# A nanobody against the toxin RelE

The target was RelE, the toxin of a bacterial addiction module: MQIKKLADDYGVIAECSRILPEEYHSALIEAIAELEDNNNYITKDFPKTRLHKVTGIKWNVYRADIDKISGWRLHVKFGQDDQRIHLCQVVEGQNHDEVVKVIKRQKERFKKKDL

The starting binder was a nanobody of 123 residues: EVQLVESGGGLVKPGGSLRLSCAASGFHIILYLMAWFRQAPGKEREFVSAIGITGRTEYARSVKGRFTISRDNAKNSLYLQMNSLRAEDTAVYYCAASESLYIVTDPSKYDYWGQGTLVTVSS

Residues are numbered sequentially along each chain, not by an antibody scheme. Every structure and change in binding described here was computed, not measured.

The site was largely helical. The binder's CDR1 loop lay against target Cys16, Ser17, Glu22, His25, Leu28 and Ile29, and CDR2 continued along Ile29, Ile32, Ala33 and Glu36. CDR3 reached target Ile13, Ala14, Ile32 and the stretch from Lys5 to Asp8, which includes a strand. Each mutant was made from, and compared with, the best design so far, called the template.

## CDR1 and CDR2 on the helical face

For R56N+Y102F, the prediction was a large regression from the template. Binder Arg56 in CDR2 had formed a salt bridge with target Glu36, and Tyr102 in CDR3 had rested against target Lys5. The mutant lacked both a charge and a hydroxyl and could not be placed reliably, so neither loss could be singled out.

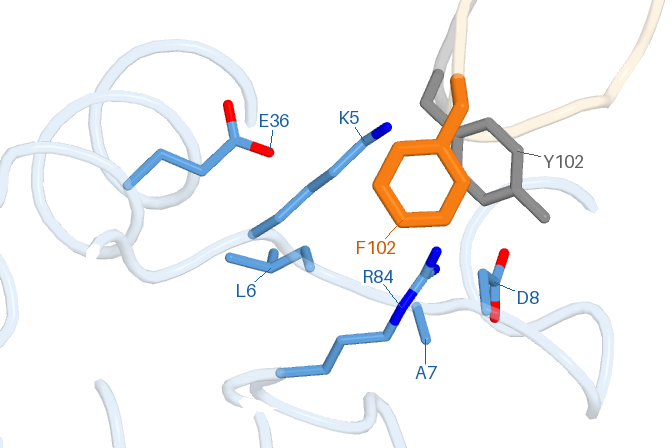
Y102F overlaid on the template's pose near target Lys5 and Glu36, with the old side chain gray, the new one orange and the target blue. Here and below, any dashes link polar atoms that lie close in one sampled model; the discussion ignores those that don't recur across predictions.

The binder carrying L31W fell far short of the template in predicted binding. Its Leu31 had nestled among target Cys16, Ser17, His25, Leu28 and Ile29. No dependable complex emerged with tryptophan, whose indole was probably too large for that space.

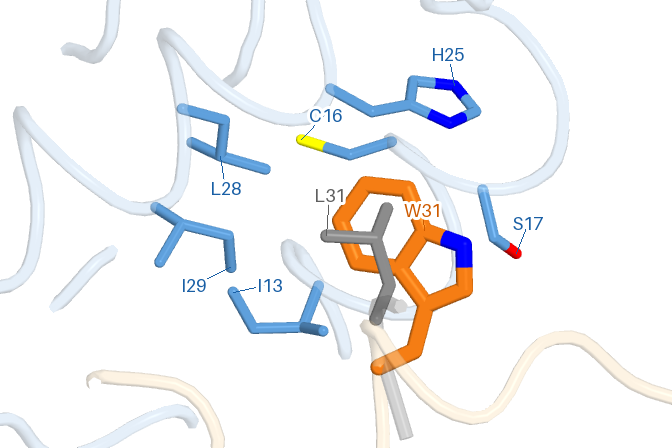
L31W among target Cys16, Ser17, His25, Leu28 and Ile29.

With I53E, the modelled association deteriorated sharply. Binder Ile53 had made a nonpolar contact with target Ile29, whereas the mutant's position was uncertain. A carboxylate there would presumably shed water without finding a polar partner.

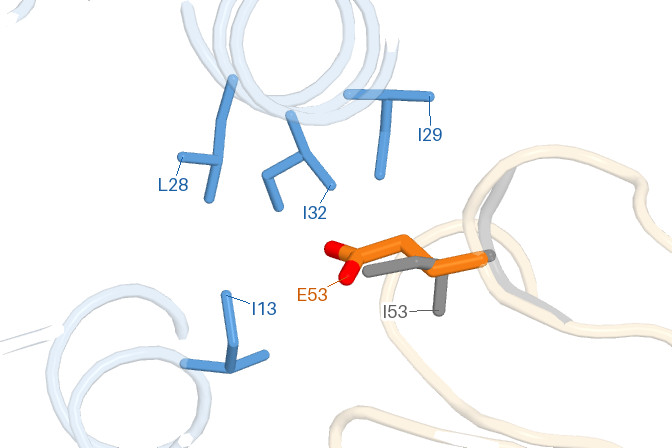
I53E overlaid on the template's pose near target Ile13, Ile29 and Ile32.

When the binder took on I53W, its predicted engagement was severely impaired. The contact with target Ile29 gave way to no well-defined arrangement. Since tryptophan is largely nonpolar, this suggested that shape mattered as well as hydrophobicity.

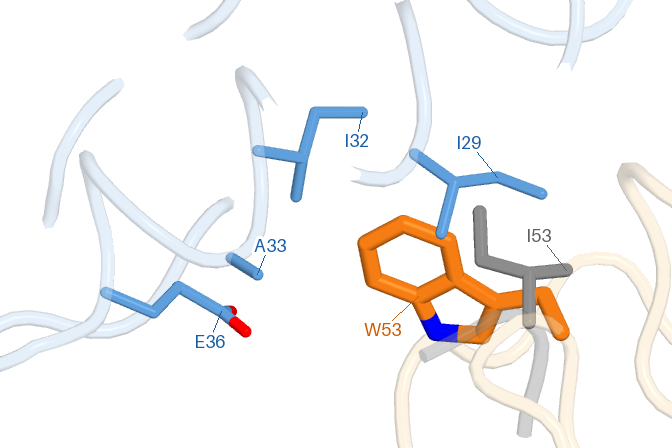
I53W beside target Ile29, Ile32 and Ala33.

The T54L mutant was predicted to engage the target more strongly than the template did. Both threonine and leucine at this CDR2 position lay against target Ile32 and Ala33. Leucine, longer and without a hydroxyl, probably covered that nonpolar surface better. This mutant became the template.

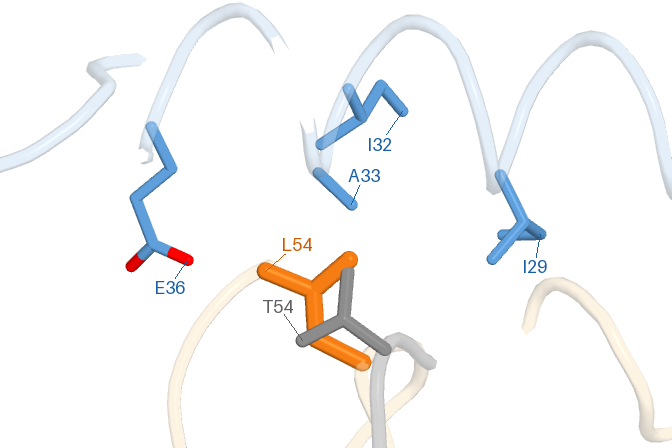
T54L beside target Ile32, Ala33 and Glu36.

For L31D, the computed result was a steep regression. No reliable complex replaced the one in which binder Leu31 met target Leu28, Ile29 and their neighbours. Aspartate branches like leucine, but it is shorter, and its charge was probably costly to bury.

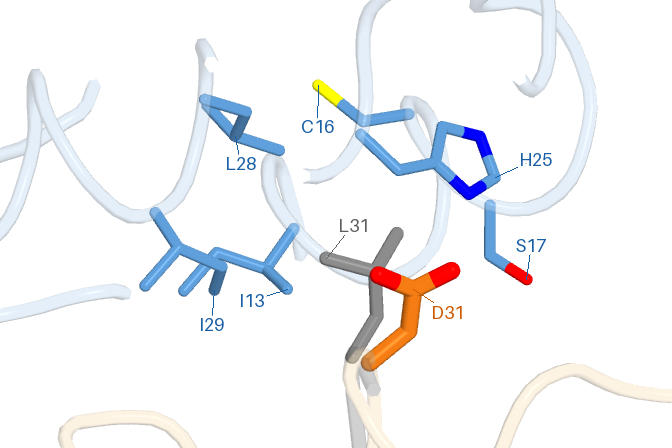
L31D overlaid on the template's pose among target Cys16, His25, Leu28 and Ile29.

The binder carrying L31I+L54V was predicted to underperform the template by a wide margin. Its leucines had occupied the hollow by target Leu28 and the patch at Ile32 and Ala33, and the mutant had no clear placement. Both replacements branch closer to the backbone and may have fitted poorly, but their effects were not separated.

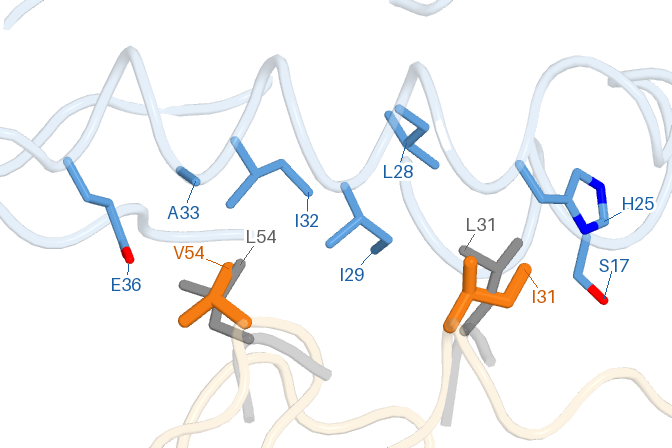
L31I+L54V along target His25, Leu28, Ile29, Ile32 and Ala33.

## The strand and the neighbouring helices

With Y102L, the predicted association weakened. In the current template, binder Tyr102 touched target Lys5 and Glu36 and hydrogen-bonded to Glu36 and the backbone of Leu6. Leucine kept only the Lys5 contact, so the lost polar interactions were a likely cause.

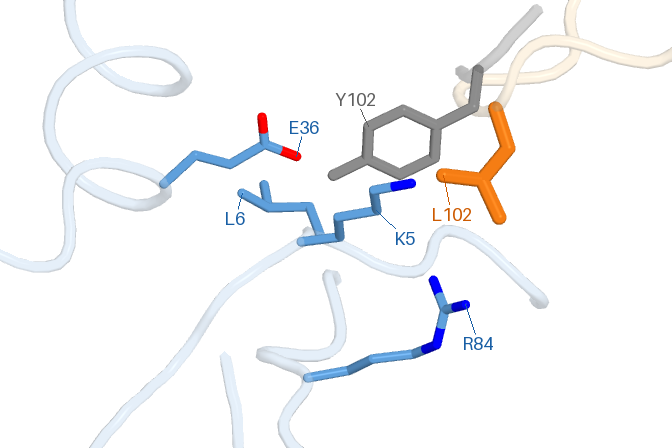
Y102L near target Lys5, Leu6 and Glu36.

Once the binder took on I30L, its modelled engagement was impaired. Ile30 in CDR1 had spanned target His25, Ser26 and Ile29, but leucine missed Ser26. The two side chains are isomers, which pointed to the position of the branch as important to the fit.

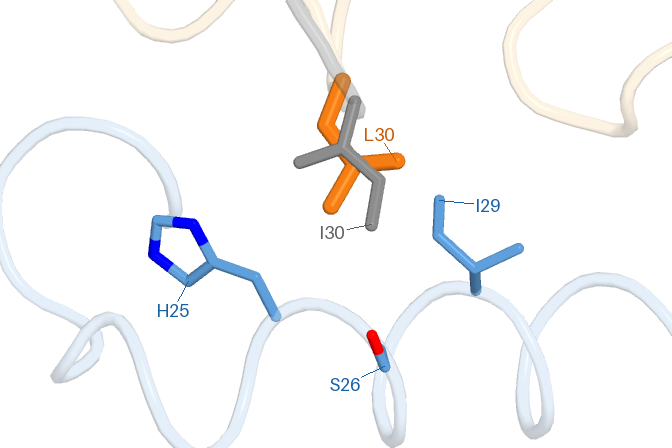
I30L against target His25, Ser26 and Ile29.

The L31V+I53V mutant was computed to bind far less strongly than the template. Binder Leu31 and Ile53 had converged on target Ile29 from different loops, and shortening both left no trustworthy model of the complex. Either substitution, or both, may have opened a gap.

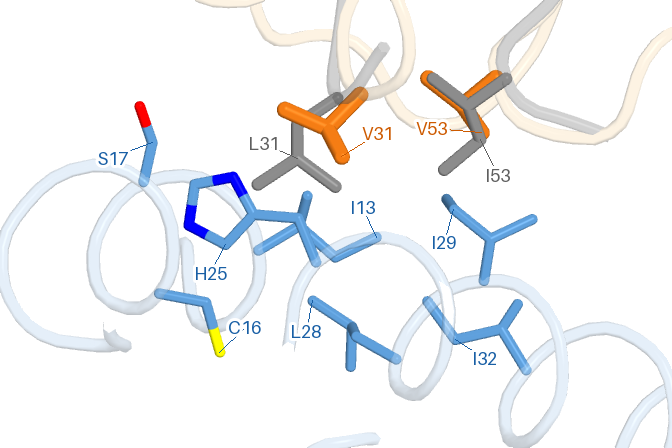
L31V+I53V overlaid on the template's pose around target Leu28, Ile29 and Ile32.

For L101Y, the prediction was an improvement on the template. Leu101 in CDR3 had touched target Leu6 and Ile13. Tyrosine kept these partners, reached Asp8 and hydrogen-bonded to Glu36, apparently suiting a nonpolar surface with an acidic rim.

Contacts shifted elsewhere in the loop and may have contributed. Binder Glu99 gained a salt bridge to target Arg18. Binder Tyr102 gave up target Lys5 and its hydrogen bonds to Leu6 and Glu36, instead meeting Ala7 and bonding to the Asp8 backbone. L101Y was carried forward alongside T54L.

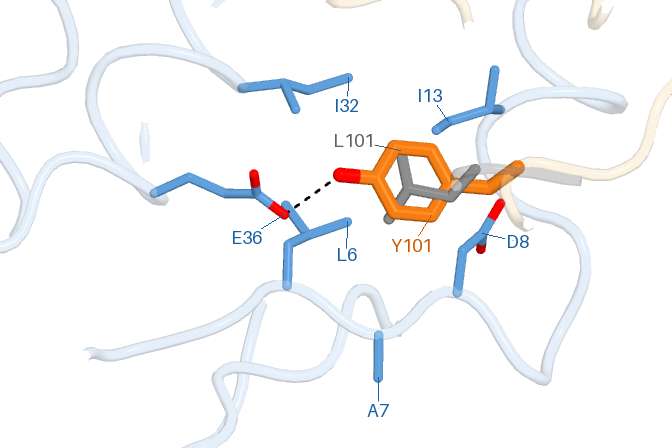
L101Y among target Leu6, Asp8, Ile13 and Glu36.

The binder carrying I53F lagged far behind the new template in predicted binding. Its Ile53 had by now touched target Ile13 as well as Ile29, while the mutant could not be positioned with certainty. As with tryptophan, a rigid ring probably fitted badly between these aliphatic side chains.

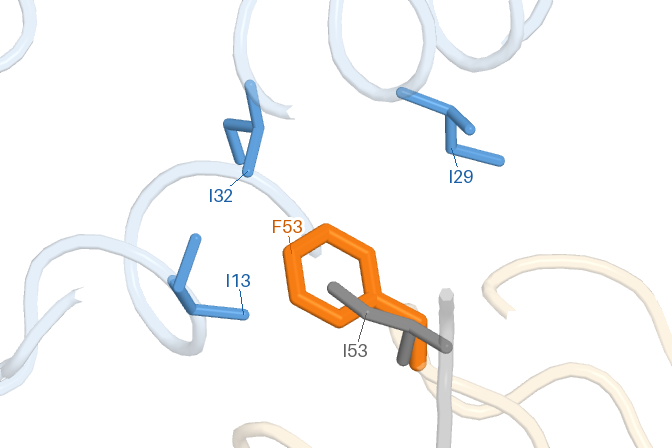
I53F beside target Ile13, Ile29 and Ile32.

## Around target Glu36 and Ser17

With L54A, the computed association fell off steeply. Binder Leu54 had covered target Ile32, Ala33 and Glu36, and alanine gave no convincing complex. A methyl group was presumably too short for this patch, consistent with leucine's advantage over threonine.

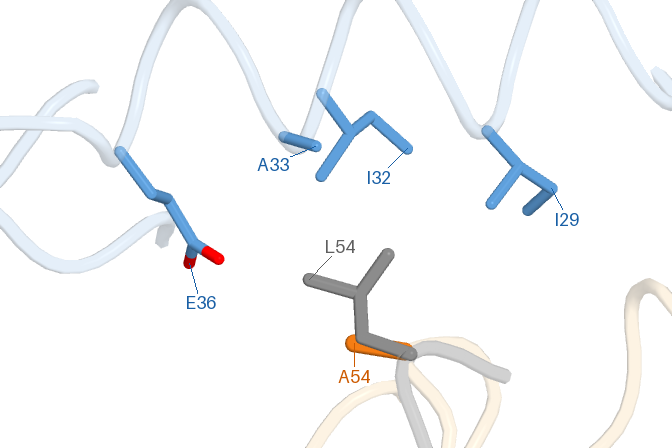
L54A facing target Ile32, Ala33 and Glu36.

When the binder took on Y32T, its predicted engagement was roughly preserved. Tyr32 in CDR1 had only grazed target Ser17, and threonine made no persistent contact, so the ring seemed to contribute little. The template kept its tyrosine.

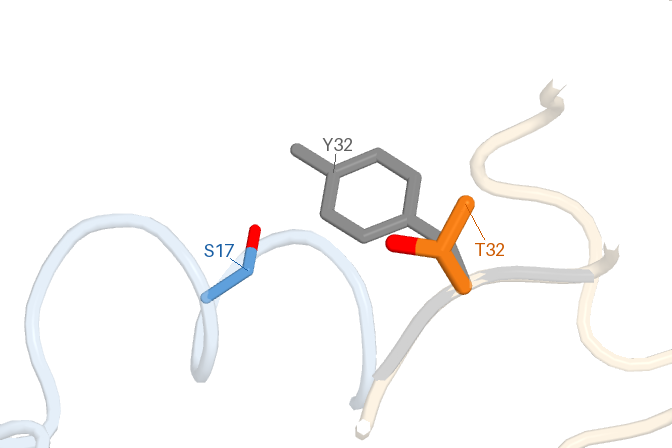
Y32T near target Ser17.

The Y101H mutant was predicted to engage the target much less strongly than the template did. Histidine lay along target Leu6, Ala7 and Asp8 and bonded to the backbone of Leu6 and Asp8, but lacked tyrosine's Ile13 contact and Glu36 hydrogen bond. Binder Ile53, Leu54 and Glu99 also parted from target Ile13, Glu36 and Arg18, respectively, although binder Tyr102 gained a hydrogen bond to target Arg84. The new bonds apparently could not make up for the smaller ring's shorter reach.

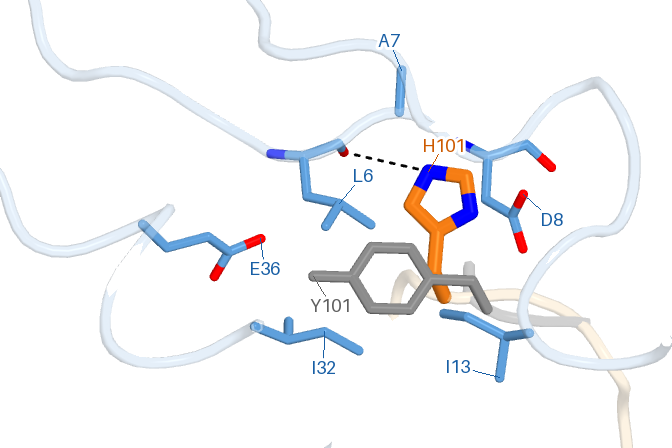
Y101H among target Leu6, Ala7, Asp8, Ile13 and Glu36.

For L54F+R56K, the modelled outcome was a large regression. Binder Leu54 had rested by target Ile32 and Ala33, with binder Arg56 paired to target Glu36. The mutant's placement was unresolved. Phenylalanine may have crowded the helix, or lysine may have kept the charge without arginine's geometry, but the pair could not distinguish these explanations.

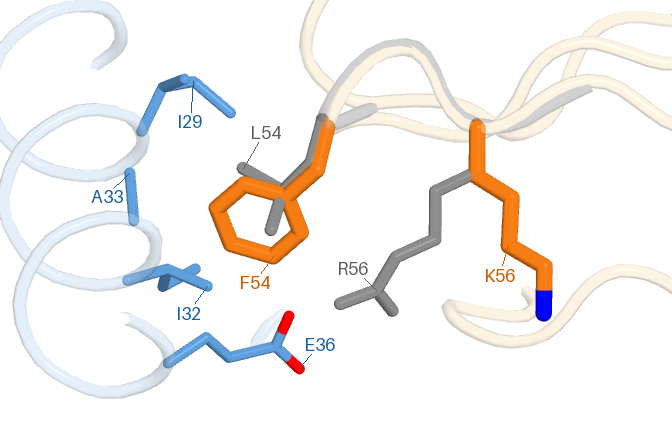
L54F+R56K overlaid on the template's pose near target Ile32, Ala33 and Glu36.

## The helix surfaces at target Ala14 and His25

The binder carrying H28R+E99I outperformed the template in predicted binding. His28 in CDR1 had lain against target Glu22 and hydrogen-bonded to it, whereas arginine only brushed it. In CDR3, Ile99 kept glutamate's contact with target Ala14 but lost the Arg18 salt bridge. A nonpolar neighbour may have suited Ala14 better, yet the contacts did not explain the gain, and neither substitution could be credited alone. Both entered the template.

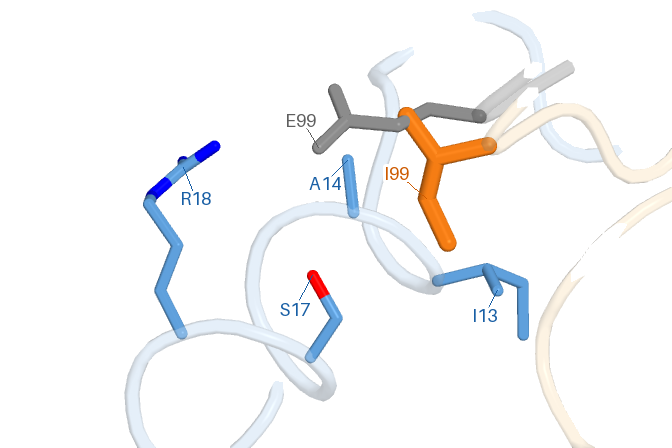
E99I near target Ala14 and Arg18.

With I30G, the predicted association deteriorated greatly. Binder Ile30 had covered target His25, Ser26 and Ile29, while glycine scarcely reached Ile29. Binder Arg28 now met target His25 and binder Tyr32 bonded to target Ser17, while binder Tyr102 left target Ala7 and Asp8 for the Leu6 backbone. These adjustments apparently did not replace the missing side chain.

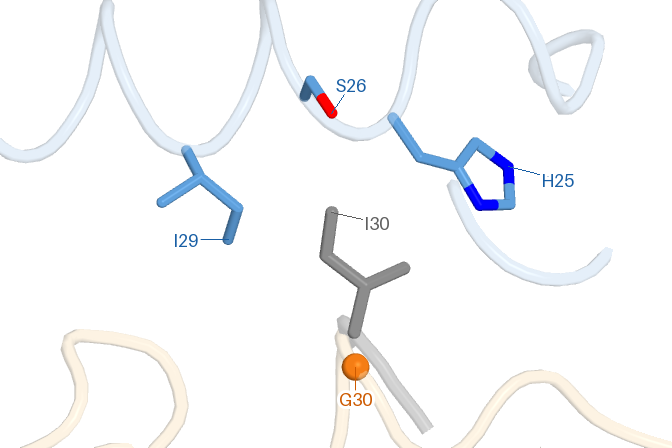
I30G opposite target His25, Ser26 and Ile29.

When the binder took on I30A, its computed engagement was heavily impaired. Alanine likewise lost target His25 and Ser26 and only skimmed Ile29. Because alanine lacks glycine's unusual flexibility, lost packing was the simpler explanation for both results.

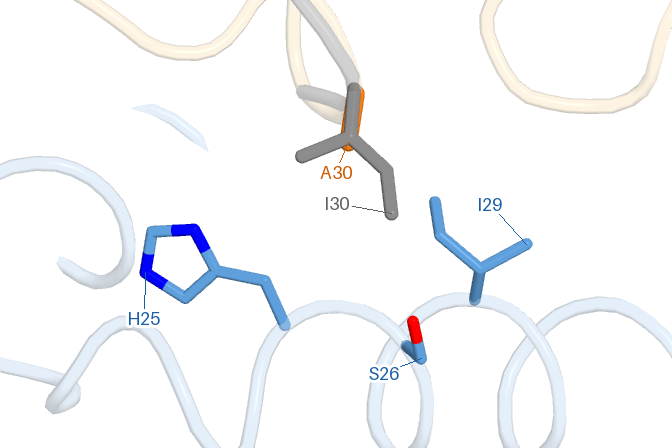
I30A opposite target His25, Ser26 and Ile29.

## The interface as a whole

The best design carried H28R+T54L+E99I+L101Y and was predicted to bind far better than the starting nanobody, in a confidently modelled complex.

Its sequence was: EVQLVESGGGLVKPGGSLRLSCAASGFRIILYLMAWFRQAPGKEREFVSAIGILGRTEYARSVKGRFTISRDNAKNSLYLQMNSLRAEDTAVYYCAASISYYIVTDPSKYDYWGQGTLVTVSS

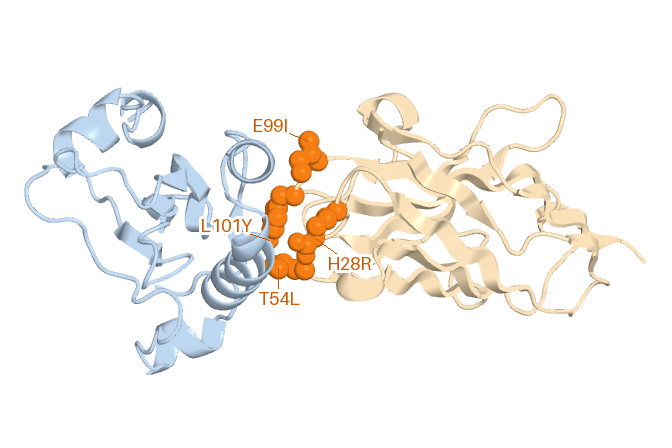
The final complex, with the target pale blue, the binder pale orange and the side chains of H28R+T54L+E99I+L101Y as orange spheres.

The predictions favored closely fitted aliphatic side chains on the helical face. Binder Ile30, Leu31 and Ile53 surrounded target Ile29, and binder Leu54 extended the cover over target Ile32 and Ala33. Near the strand they favored tyrosines, which can both pack and hydrogen-bond. In the final model, binder Tyr101 bonded to target Glu36, and binder Tyr102 to target Asp9 and the Asp8 backbone.

Binder Arg28 and Ile99 were supported only as a pair, position 32 tolerated a smaller residue, and Arg56 was never varied alone. The predictions argued against acidic or bulky aromatic residues at binder positions 31 and 53, very small residues at 30 and 54, histidine at 101, and leucine at 30 or 102.